# Minibinder mutations against a CATRA system-associated protein

The target is a CATRA system-associated protein from Micromonospora.

Target sequence: MDRPEREASAARLDPRMIRDLISMLREAQGWRLTDGKWQEVGRLVEDVEKALAGGDDAALRRVIDTLEVAGEVRITRIGASTPQPVPPRLRDRLNRLVHQLSPPSGGRAGGAAGDRPSRR

The starting design, a helical minibinder of 82 residues: SPAEYERFLRDLERRALREARRRAGGDPELLERYENAIAIMIRIGKRSPGGMESRFAALRKKYPEEMEVLEPIYEELRRRAQ

Folding the sequences together gives this model.
């Protein structure tokens, strides 16, 4: 009787966890990290994408937990490593992911204005 | 209530930062580690309750020494969030 479709994967994801993820992805765009740490964040974003594609709630929680502690939000000391703003390619990827996760609303009006074929 | 919880988190952060400044003893790198650990702790407190334990575990793994010092304070957050 059951259909082994993506239905089970998508339906199993916690909406509150998705809301937290969206918030984190937006917050990450304001972080200031070293280049090496930005590379780690990029790998975590890939892992988020994999967990979302698989509908793997437990994997998504683990990646979110790691991402939660990846950001250094209280910085400013003389002599420290020089933090950098979010790399433009990663910012674009974060924005695309936020868009994919957001409810399908007309927040951007629906794009007849079409910077088609890509949305950002 | 949400307003009481927000006031609790602000008070918690203030107390944690006071302890951090005392423990860092003028070491700016150590103070920065404490400040980041505290900011993450407070941020976790604002997230959805589900998964809070795994988030704290990730925080303790990244900042083990700092979170050991702050343990009484983060235990308050953990109990209040339950």
């Amino acid at each position: 009787m059951d259909r082994p479709e993506r239905e089970a994967s998508a339906a199993r994801l916690d909406p509150r966890m998705i809301r937290d993820l969206i918030s984190m992805l937006r917050e990450a765009q304001g972080w200031r990290l070293t280049d090496g740490k930005w590379q780690e964040v990029g790998r975590l974003v890939e892992d988020v994408e994999k967990a979302l594609a698989g509908g793997d709630d437990a994997a998504l929680r683990r990646v979110i937990d790691t991402l939660e502690v990846a950001g250094e939000v209280r910085i400013t000391r003389i002599g420290a490593s020089t933090p950098q703003p979010v790399p433009p390619r990663l910012r674009d990827r974060l924005n695309r992911l936020v868009h994919q996760l957001s409810p399908p609303s007309g927040g951007r009006a629906g794009g007849a204005a079409g910077d088609r074929p890509s949305r950002r | 209530s949400p307003a009481e919880y927000e006031r609790f988190l602000r008070d918690l952060e203030r107390r944690a930062l006071r302890e951090a400044r005392r423990r860092a003893g003028g070491d700016p790198e150590l103070l920065e580690r404490y400040e980041n650990a505290i900011a993450i702790m407070i941020r976790i407190g604002k997230r959805s309750p589900g998964g809070m334990e795994s988030r704290f575990a990730a925080l303790r793994k990244k900042y083990p020494e700092e979170m050991e010092v702050l343990e009484p304070i983060y235990e308050e957050l953990r109990r209040r969030a339950q």

The site on the target is largely helical, with adjoining loops. It mixes acidic residues (Asp20, Glu27, Asp65, Glu68), hydrophobic ones (Met17, Met24, Ile64, Val69, Val73) and several arginines. Every structure and binding outcome here comes from computational prediction, not measurement.

## Trial 1: E13K

The predicted outcome of E13K for engagement of the target is an improvement. Neither glutamate nor lysine at this helix 1 position keeps a steady contact with the target, so the contacts do not explain the gain. The variant becomes the current lead.

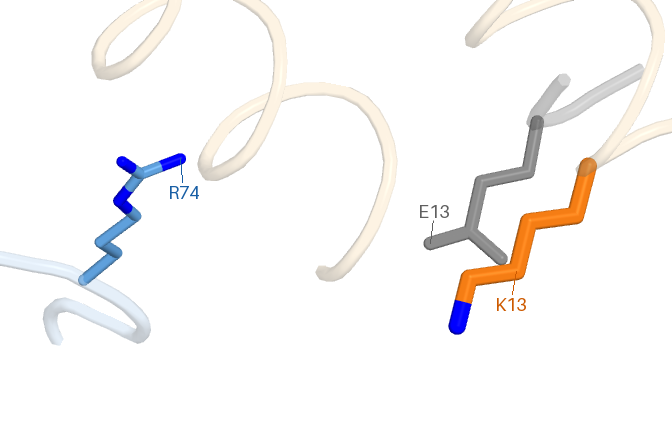
E13K is shown with target Arg74, with the old side chain in gray, the new one in orange and the target in blue. These views use one predicted model apiece and draw its polar contacts as dashes; the discussion ignores those that don't recur across predictions.

## Trial 2: R43K and R47H

Against the target, this variant is predicted to perform far worse than the current lead. In the lead, binder Arg43 in helix 2 forms a salt bridge with target Glu68 and hydrogen-bonds to its backbone. Arg47, in the following loop, pairs with target Glu27 and Glu68 and rests against Asp20 and Met24.

The variant cannot be placed reliably and is dropped. Lysine offers fewer hydrogen bonds than arginine, and histidine is shorter and mostly neutral, so either could loosen the hold on this acidic patch.

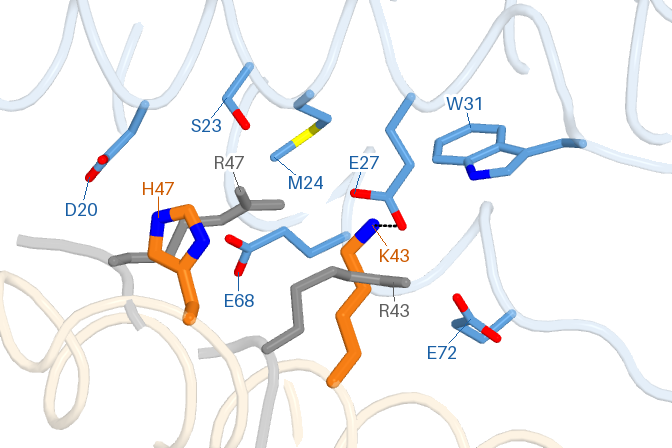
R43K and R47H are shown with target residues including Asp20, Met24, Glu27 and Glu68.

## Trial 3: L31Q, S48N and L59W

This combination is likely a large setback, and it is not kept. Binder Ser48, in the loop, lies against target Arg16 and hydrogen-bonds to Asp20, whereas asparagine only grazes Asp20. Binder position 31 has no steady contact in either form, and position 59 only brushes target Val69. Losses elsewhere include the salt bridge from binder Arg43 to target Glu68 and the hydrogen bond from binder Ser54 to target Asp65. No single mutation can be blamed.

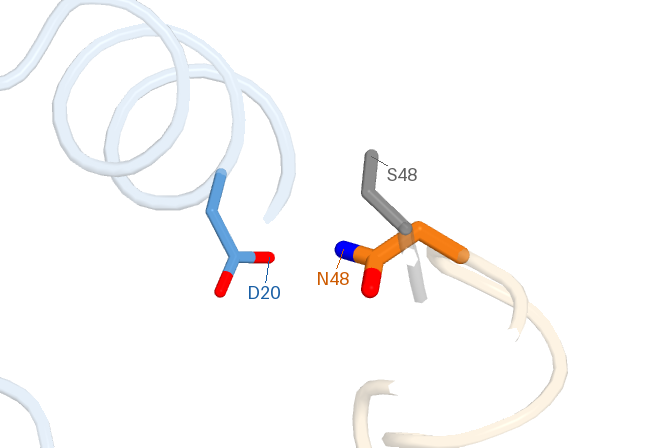
S48N is shown with target Asp20, with the old binder laid onto the new pose.

## Trial 4: I40V and S48T

For this variant, predicted binding affinity holds about steady, and the current lead stays. Valine in helix 2 sits against target Val69 as isoleucine does. Threonine gives up the contacts of binder Ser48, and binder Glu35 loses target Arg74, while binder Arg43 gains a hydrogen bond to the backbone of target Glu72. The serine's contacts therefore appear dispensable, or at least possible to offset.

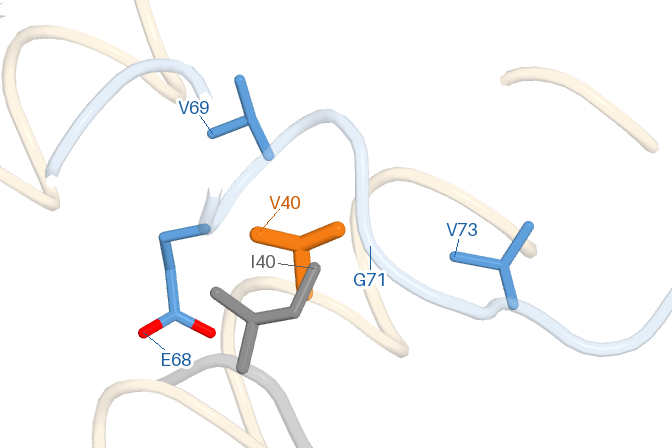
I40V is shown with target Glu68, Val69, Gly71 and Val73.

## Trial 5: P2R, R14E and G51I

The computed outcome of these mutations is an improvement, and all three join the current lead. Binder positions 2 and 14, in helix 1, have no steady target contact before or after. In the loop, Gly51 hardly reaches target Arg61 and Asp65, while isoleucine settles against target Asp20. Binder Arg55 gains a salt bridge to target Asp65, though binder Glu35 and Arg47 lose contacts. The added side chain may bury more surface, but its effect is not isolated.

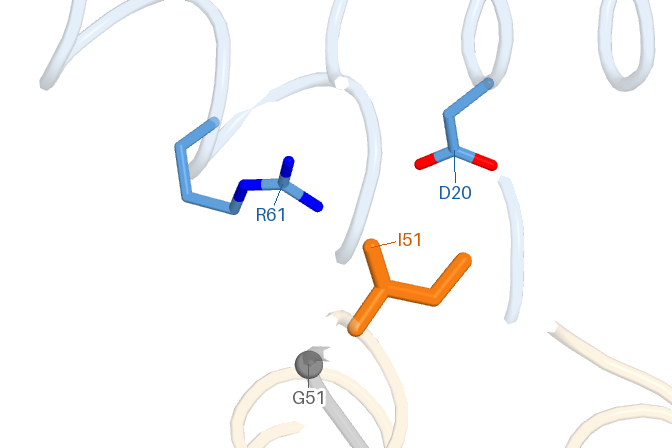
G51I is shown with target Asp20 and Arg61, with the old binder laid onto the new pose.

## Trial 6: E32T, R47E and I51H

As modelled, this variant performs far worse than the current lead and is discarded, with no dependable bound arrangement. R47E puts a negative charge where arginine pairs with target Glu27 and Glu68, so repulsion is plausible. The other mutations may contribute, since binder Glu32 contacts target Ile75 and Arg77, and binder Ile51 contacts target Asp20.

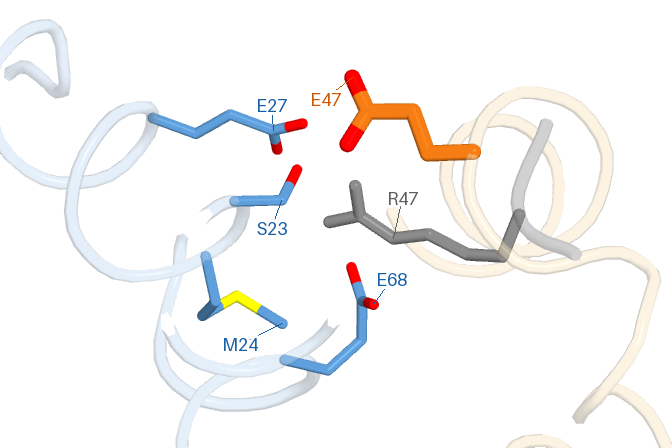
R47E is laid onto the earlier pose beside target Ser23, Met24, Glu27 and Glu68.

## Trial 7: I44N and S54R

This pair is expected to be a large setback and is not kept. Binder Asn44 stays against target Glu68 and adds a hydrogen bond. In helix 3, Arg54 replaces serine's hydrogen bond to target Asp65 with a salt bridge, but comes close to the like charge of target Arg61. Binder Arg47 trades its bridges to target Glu27 and Glu68 for one to Asp20. The new contacts apparently do not repay that disruption.

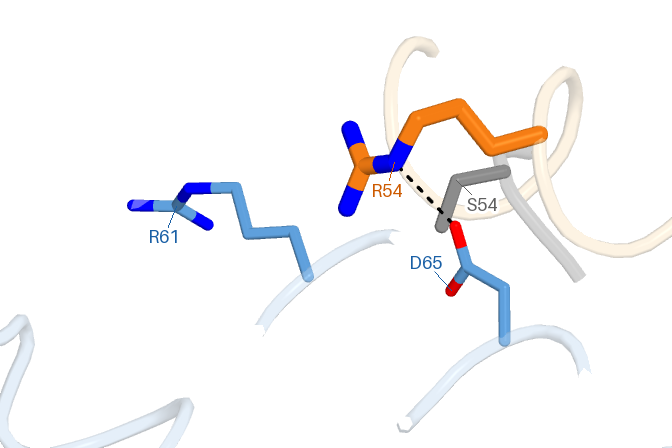
S54R is shown with target Arg61 and Asp65.

## Trial 8: R55Y and V69L

Predicted affinity improves, and both mutations enter the current lead. Binder Arg55 in helix 3 forms salt bridges with target Asp20, Asp65 and Glu68, but sits near target Arg61. Tyrosine keeps the packing against target Ile64, Asp65 and Glu68, extends it to Asp20 and Met24, and hydrogen-bonds to Asp20. A neutral ring with a polar tip seems to suit this mixed surface. The binder's own position 69, in helix 4, has no steady contact either way.

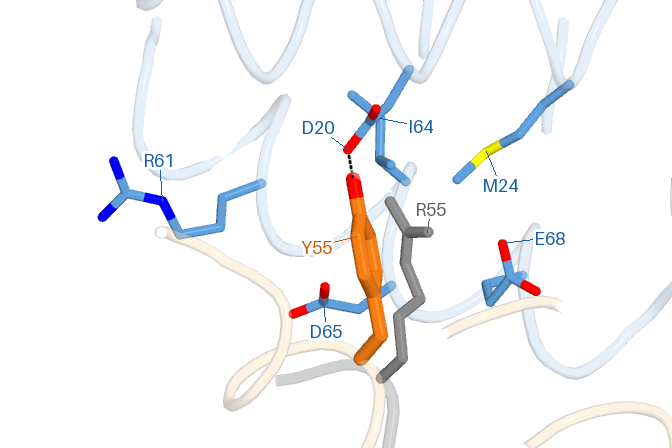
R55Y is shown with target Asp20, Met24, Arg61, Ile64, Asp65 and Glu68.

## Trial 9: Y55R

The predicted outcome of Y55R is a large loss, so tyrosine stays. Arginine regains salt bridges to target Asp65 and Glu68 but lacks the ring's contacts with Asp20 and Met24. Because binder Leu69 remains, this reversal isolates position 55 and suggests that tyrosine's fit is worth more here than charge pairing.

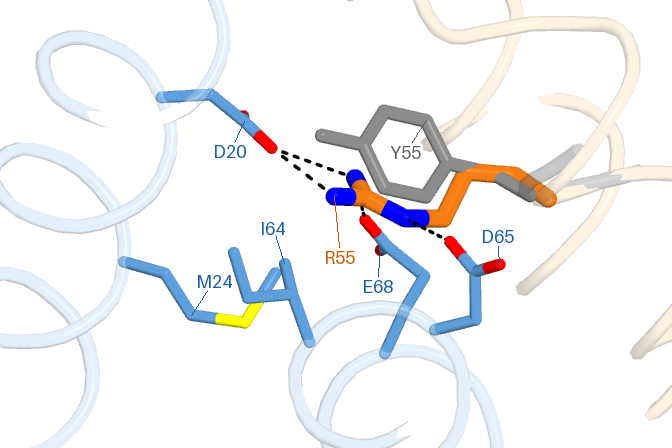
Y55R is shown with target Asp20, Met24, Ile64, Asp65 and Glu68.

## Trial 10: N36W, S48Y and A58N

This variant is computed to perform far worse than the current lead and is set aside. In the lead, binder Asn36 touches target Val73, binder Ser48 hydrogen-bonds to target Arg16, Arg19 and Asp20, and binder Ala58 lies against target Asp65. All three replacements are larger, so crowding may explain why no credible complex emerges.

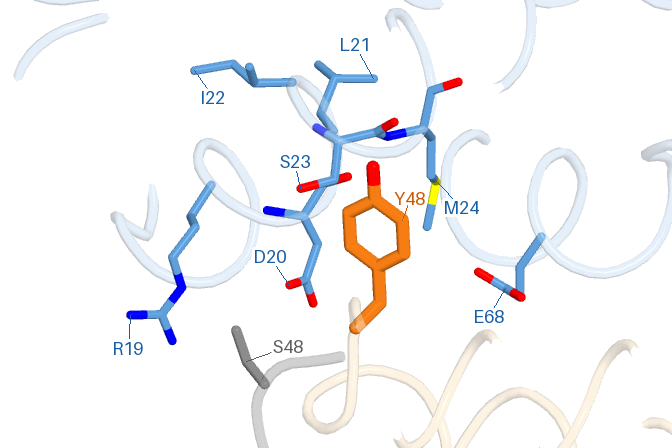
S48Y is laid onto the earlier pose among target residues including Arg19, Asp20 and Ser23.

## Trial 11: S54H

S54H is likely a large setback and is not adopted. Binder Ser54 hydrogen-bonds to target Asp65, and with histidine there the binder's placement becomes uncertain. The ring is probably too bulky to stand in for a small hydroxyl.

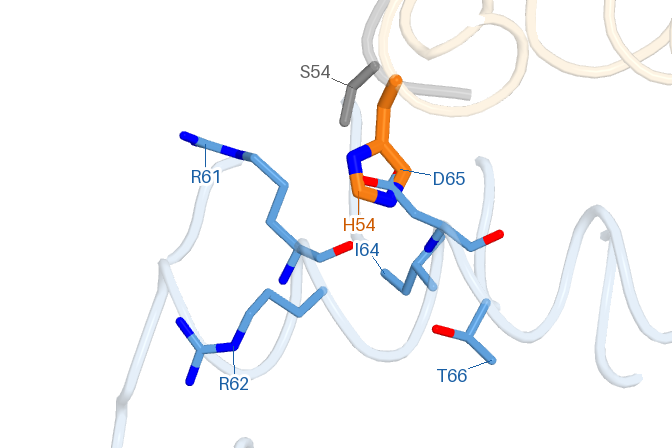
S54H is laid onto the earlier pose near target residues including Arg61, Arg62 and Asp65.

## Trial 12: R47H and S54K

Predicted affinity declines sharply, and the current lead stands. The mutations remove both the arginine that bridges target Glu27 and Glu68 and the serine that bonds to target Asp65. Either change could account for the lack of a trustworthy binding mode.

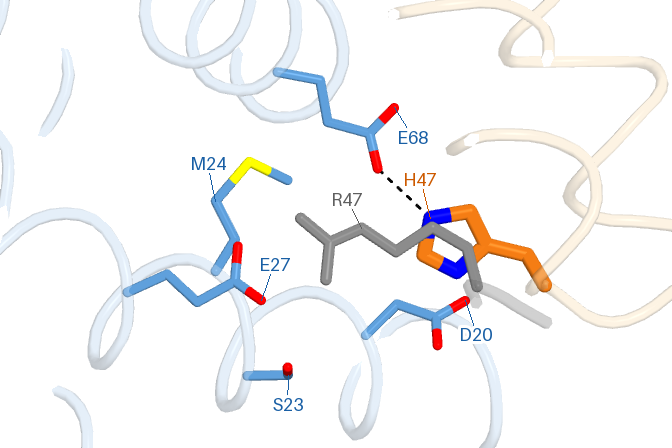
R47H is shown with target Asp20, Ser23, Met24, Glu27 and Glu68.

## Trial 13: R47Y and A58V

The modelled outcome of this pair is a large loss, and it is dropped. No reliable complex is predicted. Tyrosine cannot reproduce the salt bridges to target Glu27 and Glu68, and branched valine may crowd target Asp65 where alanine fits.

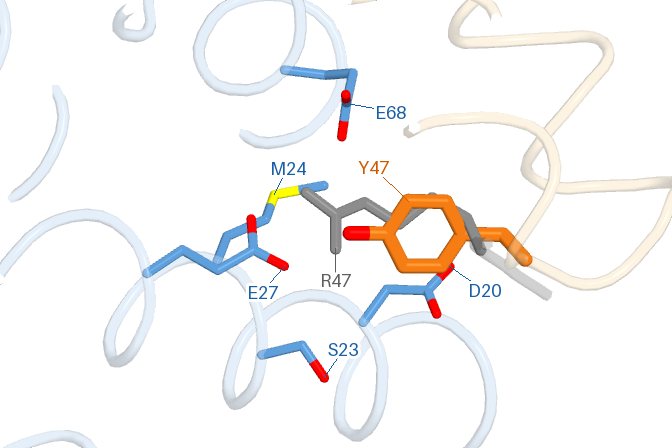
R47Y is laid onto the earlier pose beside target Asp20, Ser23, Met24, Glu27 and Glu68.

## Trial 14: L59A

The L59A variant is predicted to perform far worse than the current lead, so leucine stays. In the lead, binder Leu59 in helix 3 rests against target Val69. Alanine is probably too short to keep this hydrophobic contact, and the variant has no clear placement.

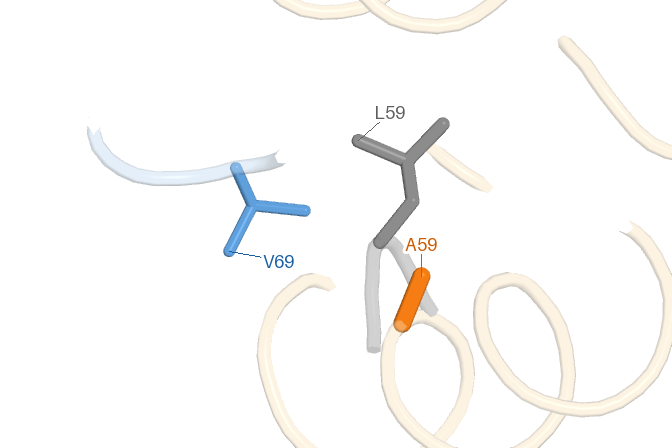
L59A is laid onto the earlier pose beside target Val69.

## Trial 15: S54N and K62W

These mutations are likely a large setback and are not kept. Binder Lys62 in helix 3 lies against target Val69 and hydrogen-bonds to its backbone, despite the nearby charge of target Lys37. Tryptophan removes that repulsion but also the flexible amine, while asparagine may misalign the bond to target Asp65. The variant's docking is uncertain, and the two effects cannot be separated.

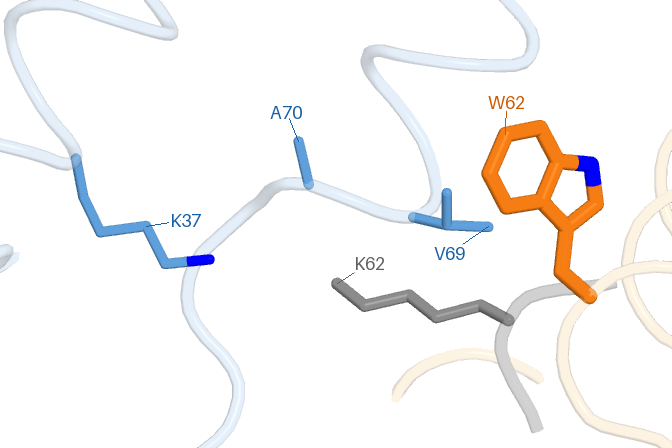
K62W is laid onto the earlier pose beside target Lys37, Val69 and Ala70.

## Trial 16: S54Q

For S54Q, computed affinity declines steeply, and serine is retained. Glutamine could in principle hydrogen-bond to target Asp65 as serine does, yet no convincing complex results. Together with S54H, this suggests that size matters at this position and polarity alone is not enough.

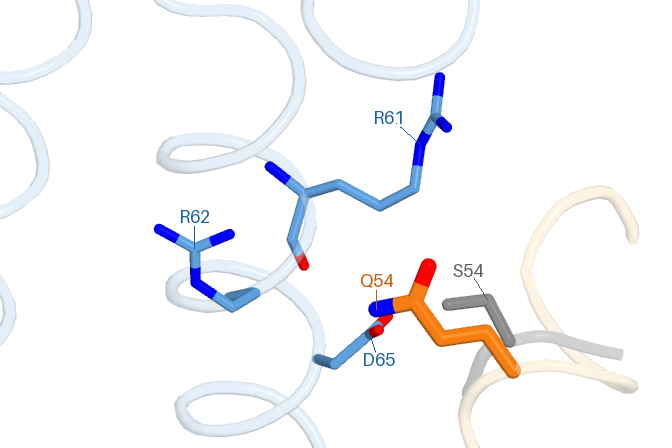
S54Q is laid onto the earlier pose beside target Arg61, Arg62 and Asp65.

## Trial 17: Y55N, L59Y and K62E

The predicted outcome for engagement is a large loss, and the current lead is unchanged. The variant has no well-defined placement. Asparagine lacks the broad surface of binder Tyr55, tyrosine at 59 adds bulk beside target Val69, and glutamate cannot donate lysine's hydrogen bond to that valine's backbone. Any of these may contribute.

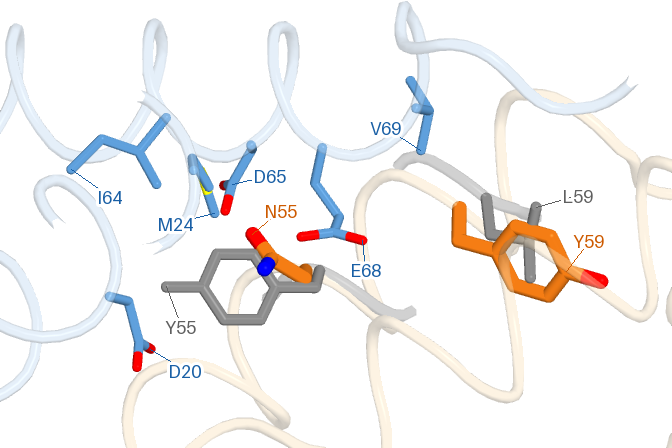
Y55N and L59Y are laid onto the earlier pose among target residues including Asp20, Met24 and Val69.

## Trial 18: A58L

The A58L variant is expected to perform far worse than the current lead and is discarded. Binder Ala58 sits against target Asp65, and with leucine there the binder cannot be docked with any certainty. There is probably little room for more than a methyl group between the two helices.

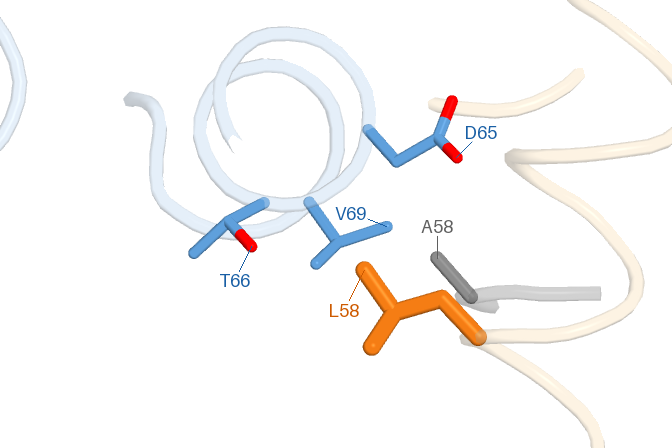
A58L is laid onto the earlier pose beside target Asp65, Thr66 and Val69.

## Trial 19: Y55I, A58Y and K62F

This combination is likely a large setback and is not kept. Isoleucine cannot make tyrosine's hydrogen bond to target Asp20, phenylalanine cannot make lysine's to target Val69, and a ring at binder position 58 may crowd target Asp65. With no dependable structure, the share of each is unknown.

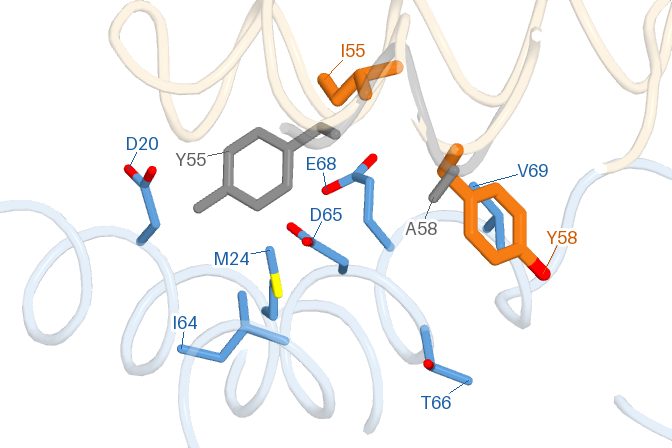
Y55I and A58Y are laid onto the earlier pose among target residues including Asp20, Met24 and Asp65.

## The final design: P2R, E13K, R14E, G51I, R55Y and V69L

The best design comes from trial 8. It is predicted to bind far better than the start, with a confidently modelled interface.

Final sequence: SRAEYERFLRDLKERALREARRRAGGDPELLERYENAIAIMIRIGKRSPGIMESYFAALRKKYPEEMELLEPIYEELRRRAQ

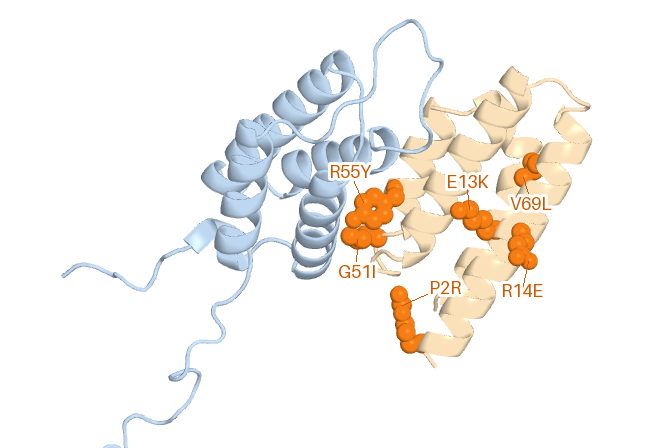
The whole final complex is shown with the target in pale blue, the binder in pale orange and the side chains that differ from the start as orange spheres.

## What this target wants from a binder

The predictions favor an interface built from the binder's helix 2, helix 3 and the loop between them. Arginines at 43 and 47 meet the acidic patch of target Glu27 and Glu68. Tyrosine at 55 is preferred to arginine, covering target Met24 and Ile64 while hydrogen-bonding to Asp20. Facing target Asp65, small residues are favored: serine at 54 and alanine at 58.

Binder Ile40, Leu59 and Lys62 surround target Val69, and binder Ile44 lies against target Glu68. In the loop, Ser48 and Ile51 meet the stretch from target Arg16 to Asp20. The conservative pair I40V and S48T is tolerated in an earlier lead.

The predictions argue against enlarging binder positions 54 or 58, shortening Leu59 or giving up Tyr55. Replacing binder Arg47 or Lys62 also looks risky, although both are changed only alongside other mutations. An extra salt bridge does not by itself improve predicted binding, so side chains should match the available space as well as the charge.